Scientist: The target is UPF0235 protein AJ81_00340, from Thermotogaceae.

Target sequence: MARVRIKVNPGARHESIEVMGDGTIKVGVTAPAVEGKANDAVCELLAKRLSLRKSDVKIVAGKTSKLKQMELPLSLEEIYRRLNRPPESRVVK

Starting nanobody, numbered sequentially along the chain: QLQLVESGGGLVQAGGSMRLSCAASRNIKLFVLGWHRQAPGKQRELVAKIMFDITSYADSVKGRFTISRDNTKNTVYLQMNSLKVEDTAVYYCAAHDLITGRQYWGQGTQVTVSS

The two are predicted to dock like this:
């Protein structure tokens, strides 16, 4: 189990996950910032990207804030390793 | 809380090699480590960074520079090969704590590449 900091951009034009230079995980979702919709979309997107069940991805702090802490059944190193991999089709040259 | 001390800079001929070291005052496993540089009259720029075993480089140094670290020595390195006059700068070690978000900088080391 590890806790990781994320920054959420709700109502974005596209879904995205970007690891910033300082290690902050920036998550864009198309869902609006309305009563849990953005939060649900963030959990779903992270679960898909990290190959986890949605139920394994929990917001443990900042549920009403763009700056959230997530708890995941992975080590911090494994979280960042999986985020560095392309989702499916990207090949490292 | 975290102190970073760079070493290994100096004068080198173009085409030569140099290795920079950055000693950290405590364990660096959960940090993003990086090297930045600032040439006279220019903005400080990111050169290379490493997080766990994941590395990335500025386009201007790809294939010539290699960042690495030794967690047992709390040290991060920058191997610089095929040096160019354009690589002349003060090189700074930086660390970003993945847990707290806090950032730390070294005092810098001068690298001068002569033609």
């Amino acid at each position: 189990m590890a806790r990781v900091r994320i920054k959420v951009n709700p109502g974005a034009r596209h879904e995205s996950i970007e690891v910033m230079g300082d290690g902050t995980i920036k998550v864009g979702v198309t869902a609006p910032a309305v009563e849990g919709k953005a939060n649900d979309a963030v959990c779903e997107l992270l679960a898909k990207r990290l190959s986890l069940r949605k139920s394994d991805v929990k917001i443990v702090a900042g549920k009403t804030s763009k700056l959230k802490q997530m708890e995941l059944p992975l080590s911090l190193e494994e979280i960042y390793r999986r985020l560095n991999r392309p989702p499916e089709s990207r090949v490292v040259k | 809380q975290l102190q970073l001390v760079e070493s290994g800079g100096g004068l080198v001929q173009a085409g030569g090699s140099m290795r920079l070291s950055c000693a950290a005052s405590r364990n660096i496993k959960l940090f993003v480590l990086g090297w930045h540089r600032q040439a006279p009259g220019k903005q400080r720029e990111l050169v290379a960074k490493i997080m766990f075993d994941i590395t990335s480089y500025a386009d201007s140094v790809k294939g010539r520079f290699t960042i690495s670290r030794d967690n047992t020595k709390n040290t991060v390195y920058l191997q610089m090969n095929s040096l160019k006059v354009e690589d002349t700068a003060v090189y700074y070690c930086a660390a970003h704590d993945l847990i707290t978000g806090r950032q730390y900088w070294g005092q810098g080391t001068q690298v001068t590449v002569s033609s």

All structures and binding effects discussed here are computed predictions rather than measurements.

The first mutation is p.Ile54Arg in the binder's CDR2, where isoleucine rests against the target's helical residues Tyr80 and Asn84. What happens?

Colleague: It is predicted to impair binding severely, so the starting design remains the parent. No reliable bound arrangement emerges. A long, charged side chain may be a poor substitute for a compact hydrophobic one here.

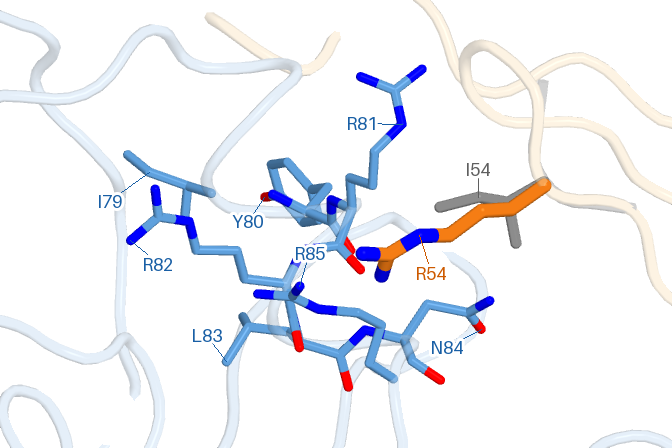
The p.Ile54Arg variant is laid onto the parent's pose near target Tyr80, Arg81 and Asn84, with the old side chain gray, the new one orange and target residues blue. Here and below, any dashes link polar atoms that lie close in one sampled model; only those that persist from model to model count as bonds in the text.

Scientist: Also in CDR2, Phe52 lies against target Leu76, Glu77 and Tyr80. What does p.Phe52Tyr do?

Colleague: Predicted binding is about the same, and the parent stays. The nanobody adopts a different pose, with Tyr52 touching target Val19, Gly21, Gly23 and Tyr80 and hydrogen-bonding to Asn84. The added hydroxyl seems to support another arrangement without any net advantage.

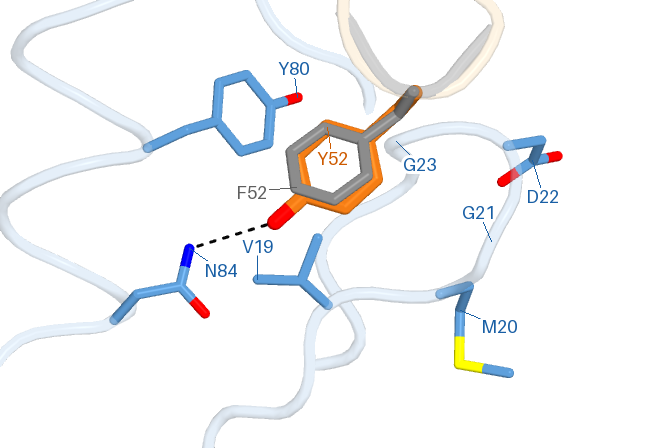
For p.Phe52Tyr, the old binder is laid onto the new pose beside target Val19, Gly21, Gly23, Tyr80 and Asn84.

Scientist: In CDR3, His96 contacts Asp22 in a target loop. How does p.His96Asn fare?

Colleague: It outperforms the parent in silico and is carried forward. Asn96 still touches target Asp22, so the contacts alone don't explain the gain. A smaller polar amide may fit more comfortably beside that acidic residue.

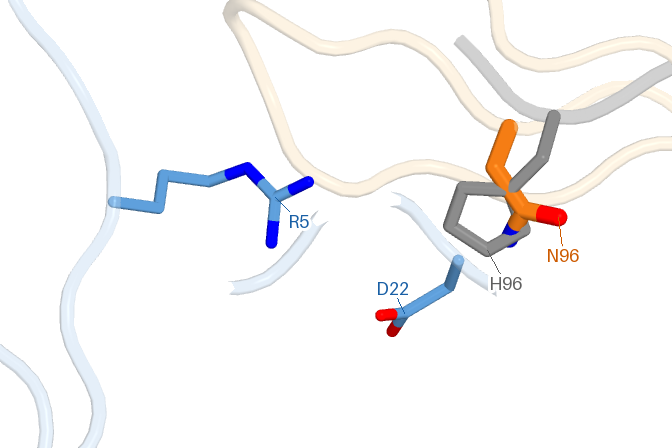
The p.His96Asn mutation is shown with target Arg5 and Asp22.

Scientist: What about p.Phe52Ile, replacing the ring that meets target Leu76, Glu77 and Tyr80?

Colleague: That is expected to reduce affinity sharply, and Phe52 stays. The variant cannot be placed on the target with confidence. Isoleucine is hydrophobic too, which suggests that the ring's flat shape or reach matters.

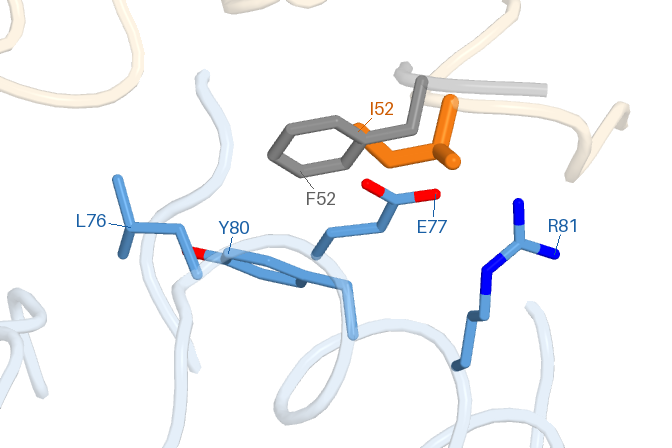
The p.Phe52Ile site appears with target Leu76, Glu77, Tyr80 and Arg81.

Scientist: Binder Ile54 touches target Tyr80 and Asn84. What if p.Ile54Val shortens it by one carbon?

Colleague: The mutation is expected to hurt, so it is dropped. Val54 keeps the contact with target Asn84 but no longer reaches Tyr80. Isoleucine's extra carbon probably supplies useful packing against that ring.

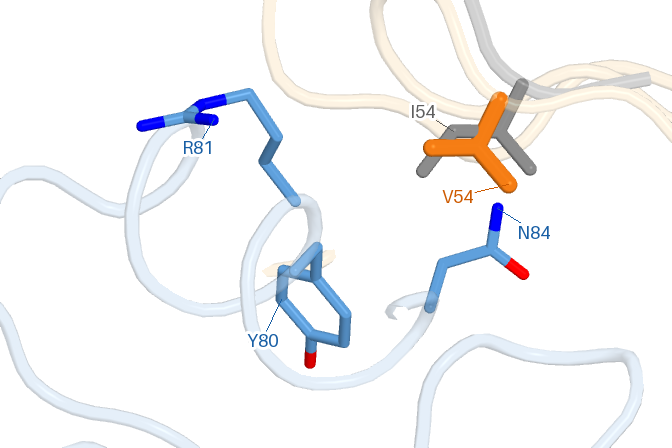
Target Tyr80, Arg81 and Asn84 are drawn around p.Ile54Val.

Scientist: In CDR1, Leu30 sits against target Leu76. What comes of p.Leu30Asp?

Colleague: It is predicted to improve binding, and Asp30 joins Asn96 in the parent. Aspartate also touches target Leu76, which leaves the gain unexplained by contacts. If the site is partly exposed, a carboxylate could suit the surrounding water better, but that is conjecture.

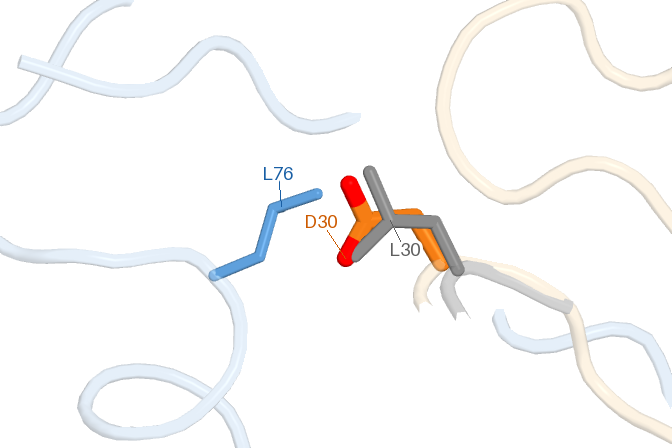
The p.Leu30Asp mutation is shown beside target Leu76.

Scientist: Nearby, binder Val32 contacts target Asp22. How does p.Val32Ile compare?

Colleague: The design is roughly level with the parent in silico, so Val32 stays. Ile32 still meets target Asp22, and the backbone of binder Leu98 gains a hydrogen bond to target Arg5. An extra modelled bond need not bring a net benefit.

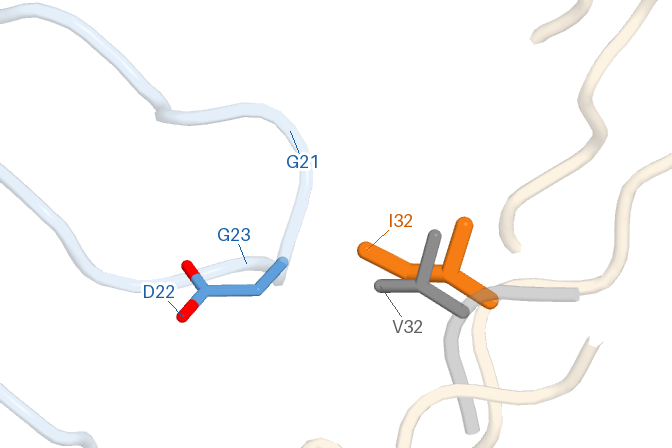
Target Gly21, Asp22 and Gly23 accompany p.Val32Ile.

Scientist: Binder Asn96 also lies against target Asp22. What is the effect of p.Asn96Leu?

Colleague: This design underperforms in silico and is set aside. Leu96 keeps the contact with target Asp22, and the hydrogen bond from binder Leu98's backbone to target Arg5 appears here too. Leucine is close to asparagine in size, so the likely cost is putting a nonpolar group beside a carboxylate.

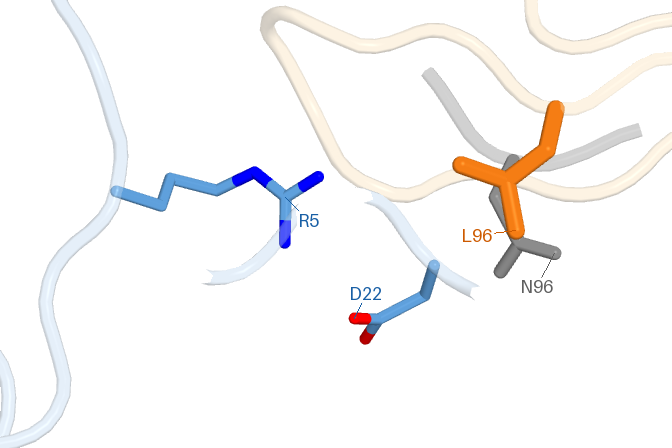
The p.Asn96Leu site is drawn with target Arg5 and Asp22.

Scientist: Gly101 in CDR3 only grazes Arg5, on a target strand. What happens with p.Gly101Tyr?

Colleague: It is expected to enhance affinity, and the parent now carries Asp30, Asn96 and Tyr101. The tyrosine hydrogen-bonds to the backbone of target Arg5 and lies against Arg5 and Gly23, while binder Leu98 gives up its own contact with Gly23. Tyrosine plausibly fills space that glycine leaves empty, combining a broad packing surface with a polar anchor.

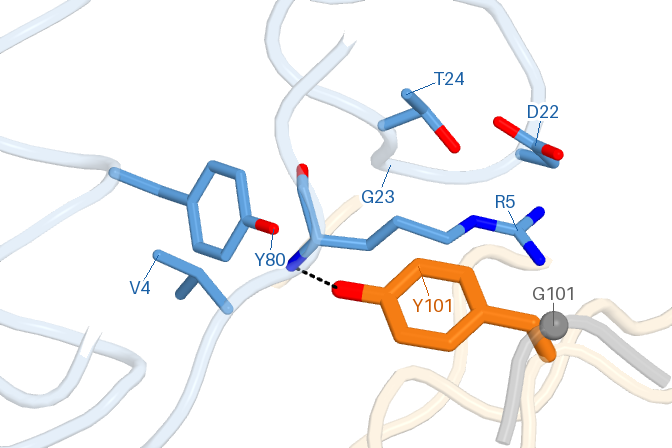
The p.Gly101Tyr mutation appears among target Val4, Arg5, Asp22, Gly23 and Thr24.

Scientist: Then p.Tyr101Lys replaces that tyrosine, with its bond to target Arg5 and its packing against Arg5 and Gly23. What follows?

Colleague: Lysine is expected to hurt badly, and Tyr101 stays. Lys101 touches only target Arg5, without the hydrogen bond. Binder Leu98 regains target Gly23, but binder Ile54 loses target Tyr80. Losing the ring and its bond probably matters, and a positive charge beside arginine may add to the cost.

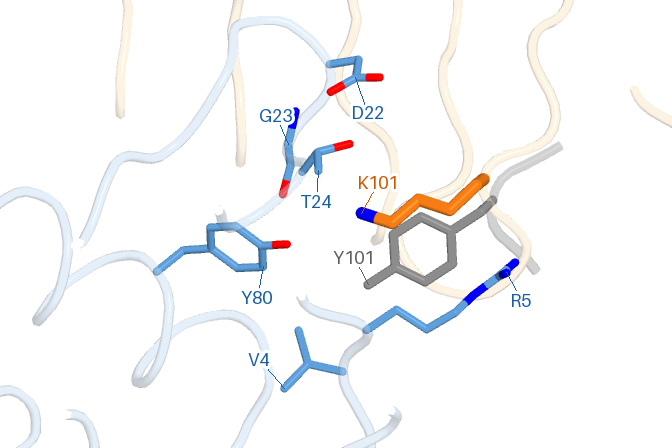
Target Arg5, Asp22, Gly23 and Tyr80 are shown around p.Tyr101Lys.

Scientist: In the parent's CDR3, Leu98 now rests on target Tyr80. How does p.Leu98Phe do?

Colleague: It underperforms by a wide margin in silico and is not kept. Phe98 touches target Leu76 and Tyr80. Binder Val32 gains target Asp22, and binder Lys49 meets target Gly21 and hydrogen-bonds to the backbone of Val19. However, binder Asp30 loses target Leu76, and binder Tyr101 loses target Gly23. The larger ring may shift the interface away from a better fit.

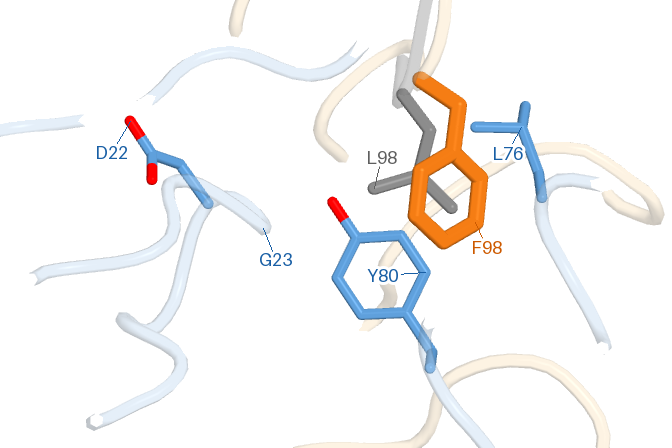
The p.Leu98Phe site is shown with target Asp22, Gly23, Leu76 and Tyr80.

Scientist: Binder Asn96 still contacts target Asp22. What does p.Asn96Leu do now that the parent has Tyr101?

Colleague: Here it is predicted to impair binding severely, so Asn96 remains. Leu96 touches target Asp22, but binder Leu98 loses target Tyr80, and binder Tyr101 loses both its bond to target Arg5 and its contact with Gly23. Asparagine may help position CDR3, which could matter more once the tyrosine depends on that placement.

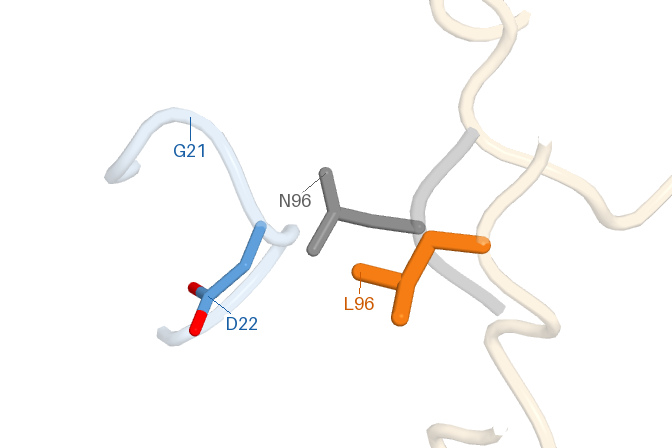
Target Gly21 and Asp22 are drawn beside p.Asn96Leu.

Scientist: And p.Leu98Gln, at the leucine that meets target Tyr80?

Colleague: It is expected to reduce affinity greatly, and the parent is unchanged. Gln98 hydrogen-bonds to target Tyr80 and the backbone of Asp22, and touches Leu76. Elsewhere, the gains and losses match those with Phe98: binder Val32 and Lys49 pick up contacts, while Asp30 and Tyr101 lose some. The new polar bonds apparently cannot make up for leucine's hydrophobic fit.

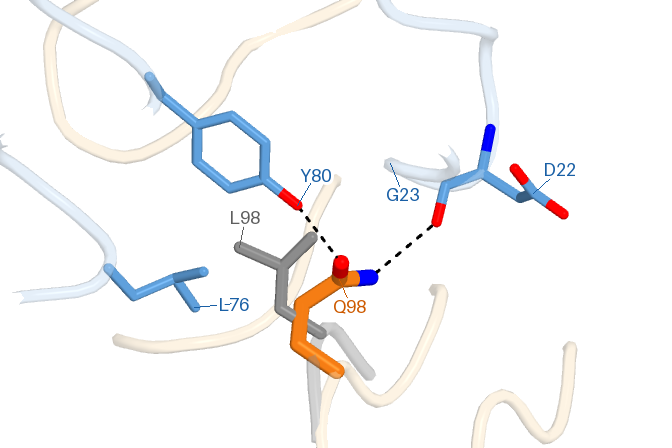
The p.Leu98Gln mutation appears with target Asp22, Gly23, Leu76 and Tyr80.

Scientist: With p.Leu98Ile, the same leucine against target Tyr80 becomes its isomer. What is the result?

Colleague: The design strongly underperforms in silico, so Leu98 stays. Ile98 touches target Leu76 as well as Tyr80, and those contacts don't account for the drop. Branching closer to the backbone may strain the loop or alter the packing angle.

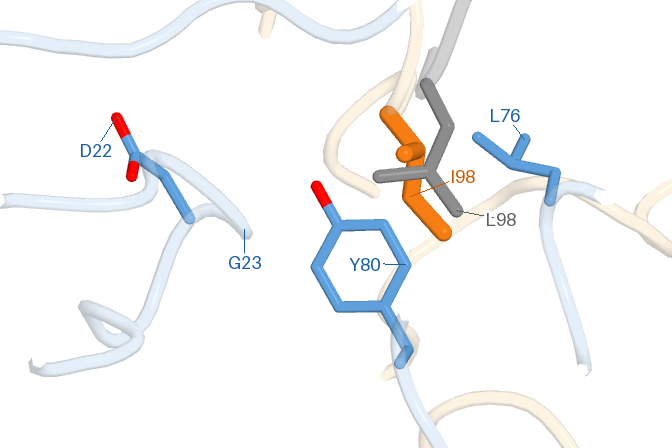
Target Asp22, Gly23, Leu76 and Tyr80 frame p.Leu98Ile.

Scientist: Back in CDR2, Phe52 spans target Leu76, Glu77 and Tyr80. What about p.Phe52Leu?

Colleague: Binding is predicted to be heavily impaired, and the mutation is dropped. Leu52 keeps target Glu77 and Tyr80 but misses Leu76. Binder Asp30 also loses that leucine, while binder Met51 gains target Val19. The smaller side chain seems unable to cover the helix as the ring does.

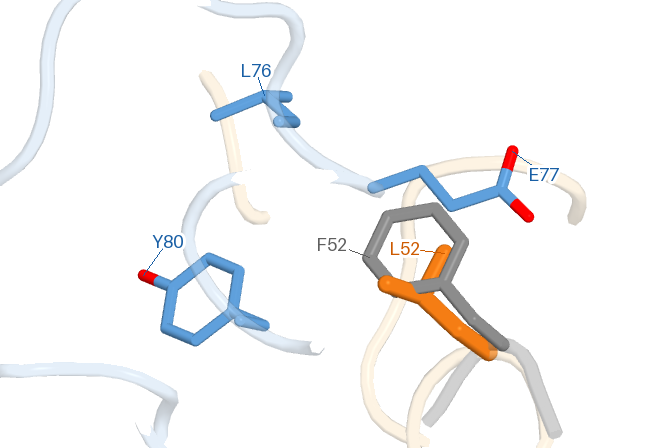
The p.Phe52Leu site is drawn with target Leu76, Glu77 and Tyr80.

Scientist: Binder Asp53 lies near the like-charged target Glu77 in the starting design, but has no consistent contact in the parent. How does p.Asp53Gly fare?

Colleague: It is expected to make little difference, and Asp53 is retained. Gly53 has no stable partner either, and binder Tyr101 loses its contact with target Gly23. The aspartate side chain probably contributes little in this parent.

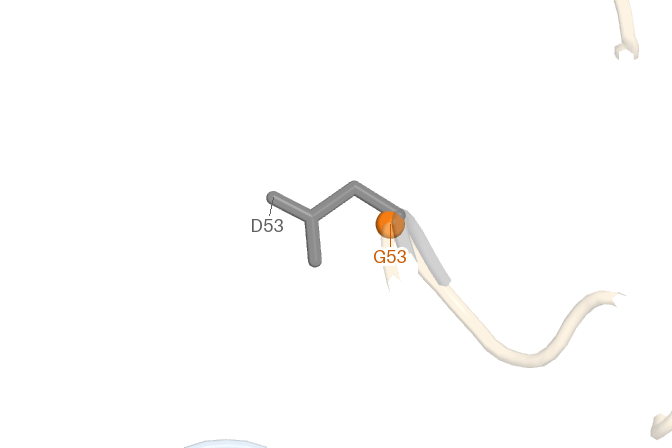
The p.Asp53Gly mutation is shown with no target residue close enough to draw.

Scientist: Binder Tyr101 bonds to the backbone of target Arg5 and lies against Arg5 and Gly23. What does p.Tyr101Gln do?

Colleague: A large reduction in affinity is expected, so tyrosine stays. Gln101 hydrogen-bonds to target Thr24 instead. Binder Leu98 gains target Gly23 and Leu76, and binder Thr100's backbone bonds to target Arg5, but binder Ile54 loses target Tyr80. Hydrogen bonding alone seems a poor replacement for the ring.

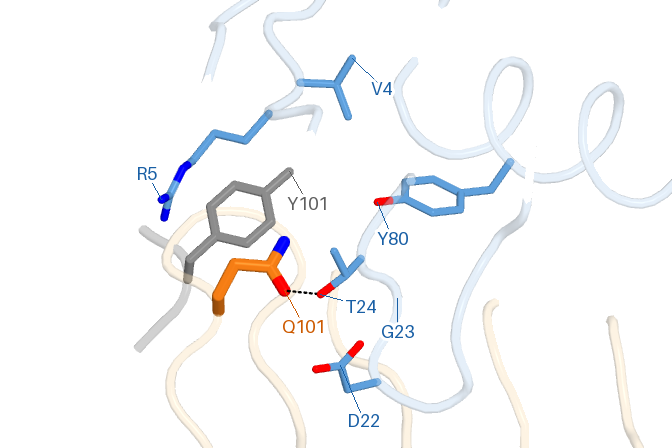
Target Arg5, Gly23, Thr24 and Tyr80 are drawn around p.Tyr101Gln.

Scientist: And p.Tyr101Asp, at that same tyrosine against target Arg5 and Gly23?

Colleague: It is expected to hurt considerably and is not carried forward. Asp101 touches target Arg5 and forms a salt bridge with it, but also sits near the negative Asp22. Binder Lys49 contacts target Gly21 and bonds to its backbone, and binder Leu98 regains target Gly23. As with lysine and glutamine, binder Ile54 loses target Tyr80. Repulsion may offset the salt bridge, though the shared pattern suggests that tyrosine helps seat the whole nanobody.

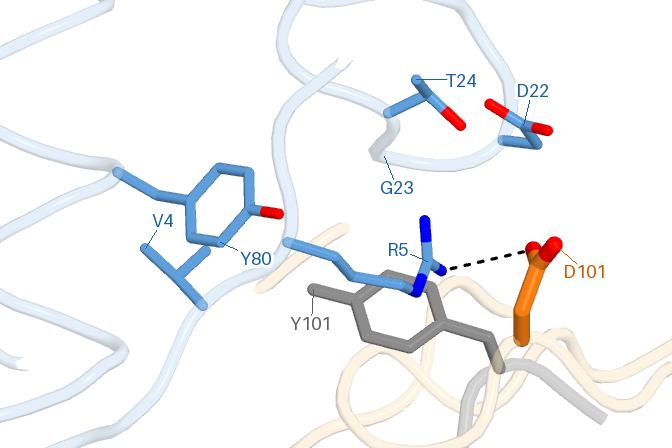
The p.Tyr101Asp mutation appears with target Arg5, Asp22, Gly23 and Tyr80.

Scientist: What happens with p.Phe52Asn, where the ring contacts target Leu76, Glu77 and Tyr80?

Colleague: It is predicted to impair binding severely, and Phe52 remains. The design has no dependable placement on the target. A small polar amide presumably lacks the broad surface needed to cover this patch.

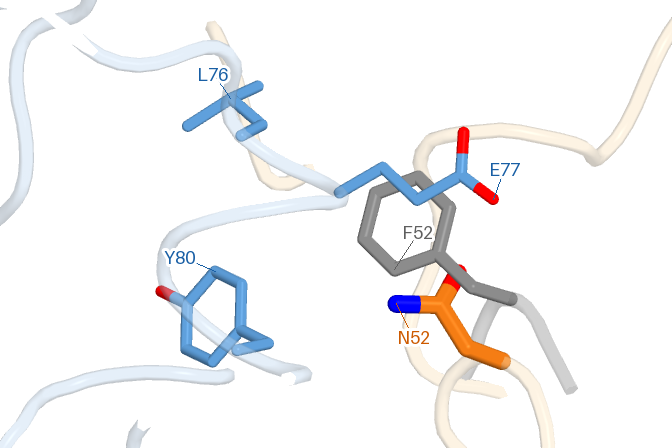
Target Leu76, Glu77 and Tyr80 are shown beside p.Phe52Asn.

Scientist: Which design comes out best overall?

Colleague: The one carrying p.Leu30Asp/p.His96Asn/p.Gly101Tyr. It far outperforms the starting design in silico, and its interface is predicted with confidence.

Its sequence is: QLQLVESGGGLVQAGGSMRLSCAASRNIKDFVLGWHRQAPGKQRELVAKIMFDITSYADSVKGRFTISRDNTKNTVYLQMNSLKVEDTAVYYCAANDLITYRQYWGQGTQVTVSS

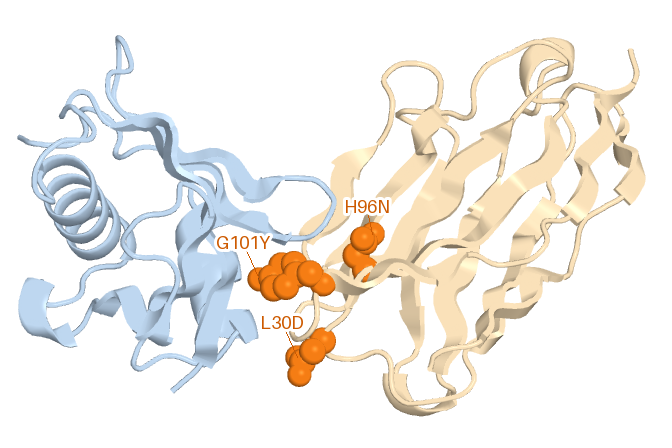
The whole final complex shows the target in pale blue and the binder in pale orange, with the side chains from p.Leu30Asp/p.His96Asn/p.Gly101Tyr as orange spheres.

Scientist: So what does this target want from a binder?

Colleague: The predictions favor closely fitted hydrophobic packing around target Tyr80, supplied by binder Met51, Phe52, Ile54 and Leu98. They prefer an aromatic ring at 52, where tyrosine does about as well in another pose, isoleucine at 54 and leucine at 98. At the neighboring target strands and loop, they favor binder Tyr101 against Arg5 and Gly23, and the small, polar binder Asn96 beside Asp22. Aspartate is preferred to leucine at binder position 30, for unclear reasons.

They argue against nonaromatic residues at binder positions 52 and 101, arginine or a shorter side chain at 54, leucine at 96, and a bulkier, polar or differently branched residue at 98. In these models, new hydrogen bonds or a salt bridge do not compensate for losing a side chain that fits.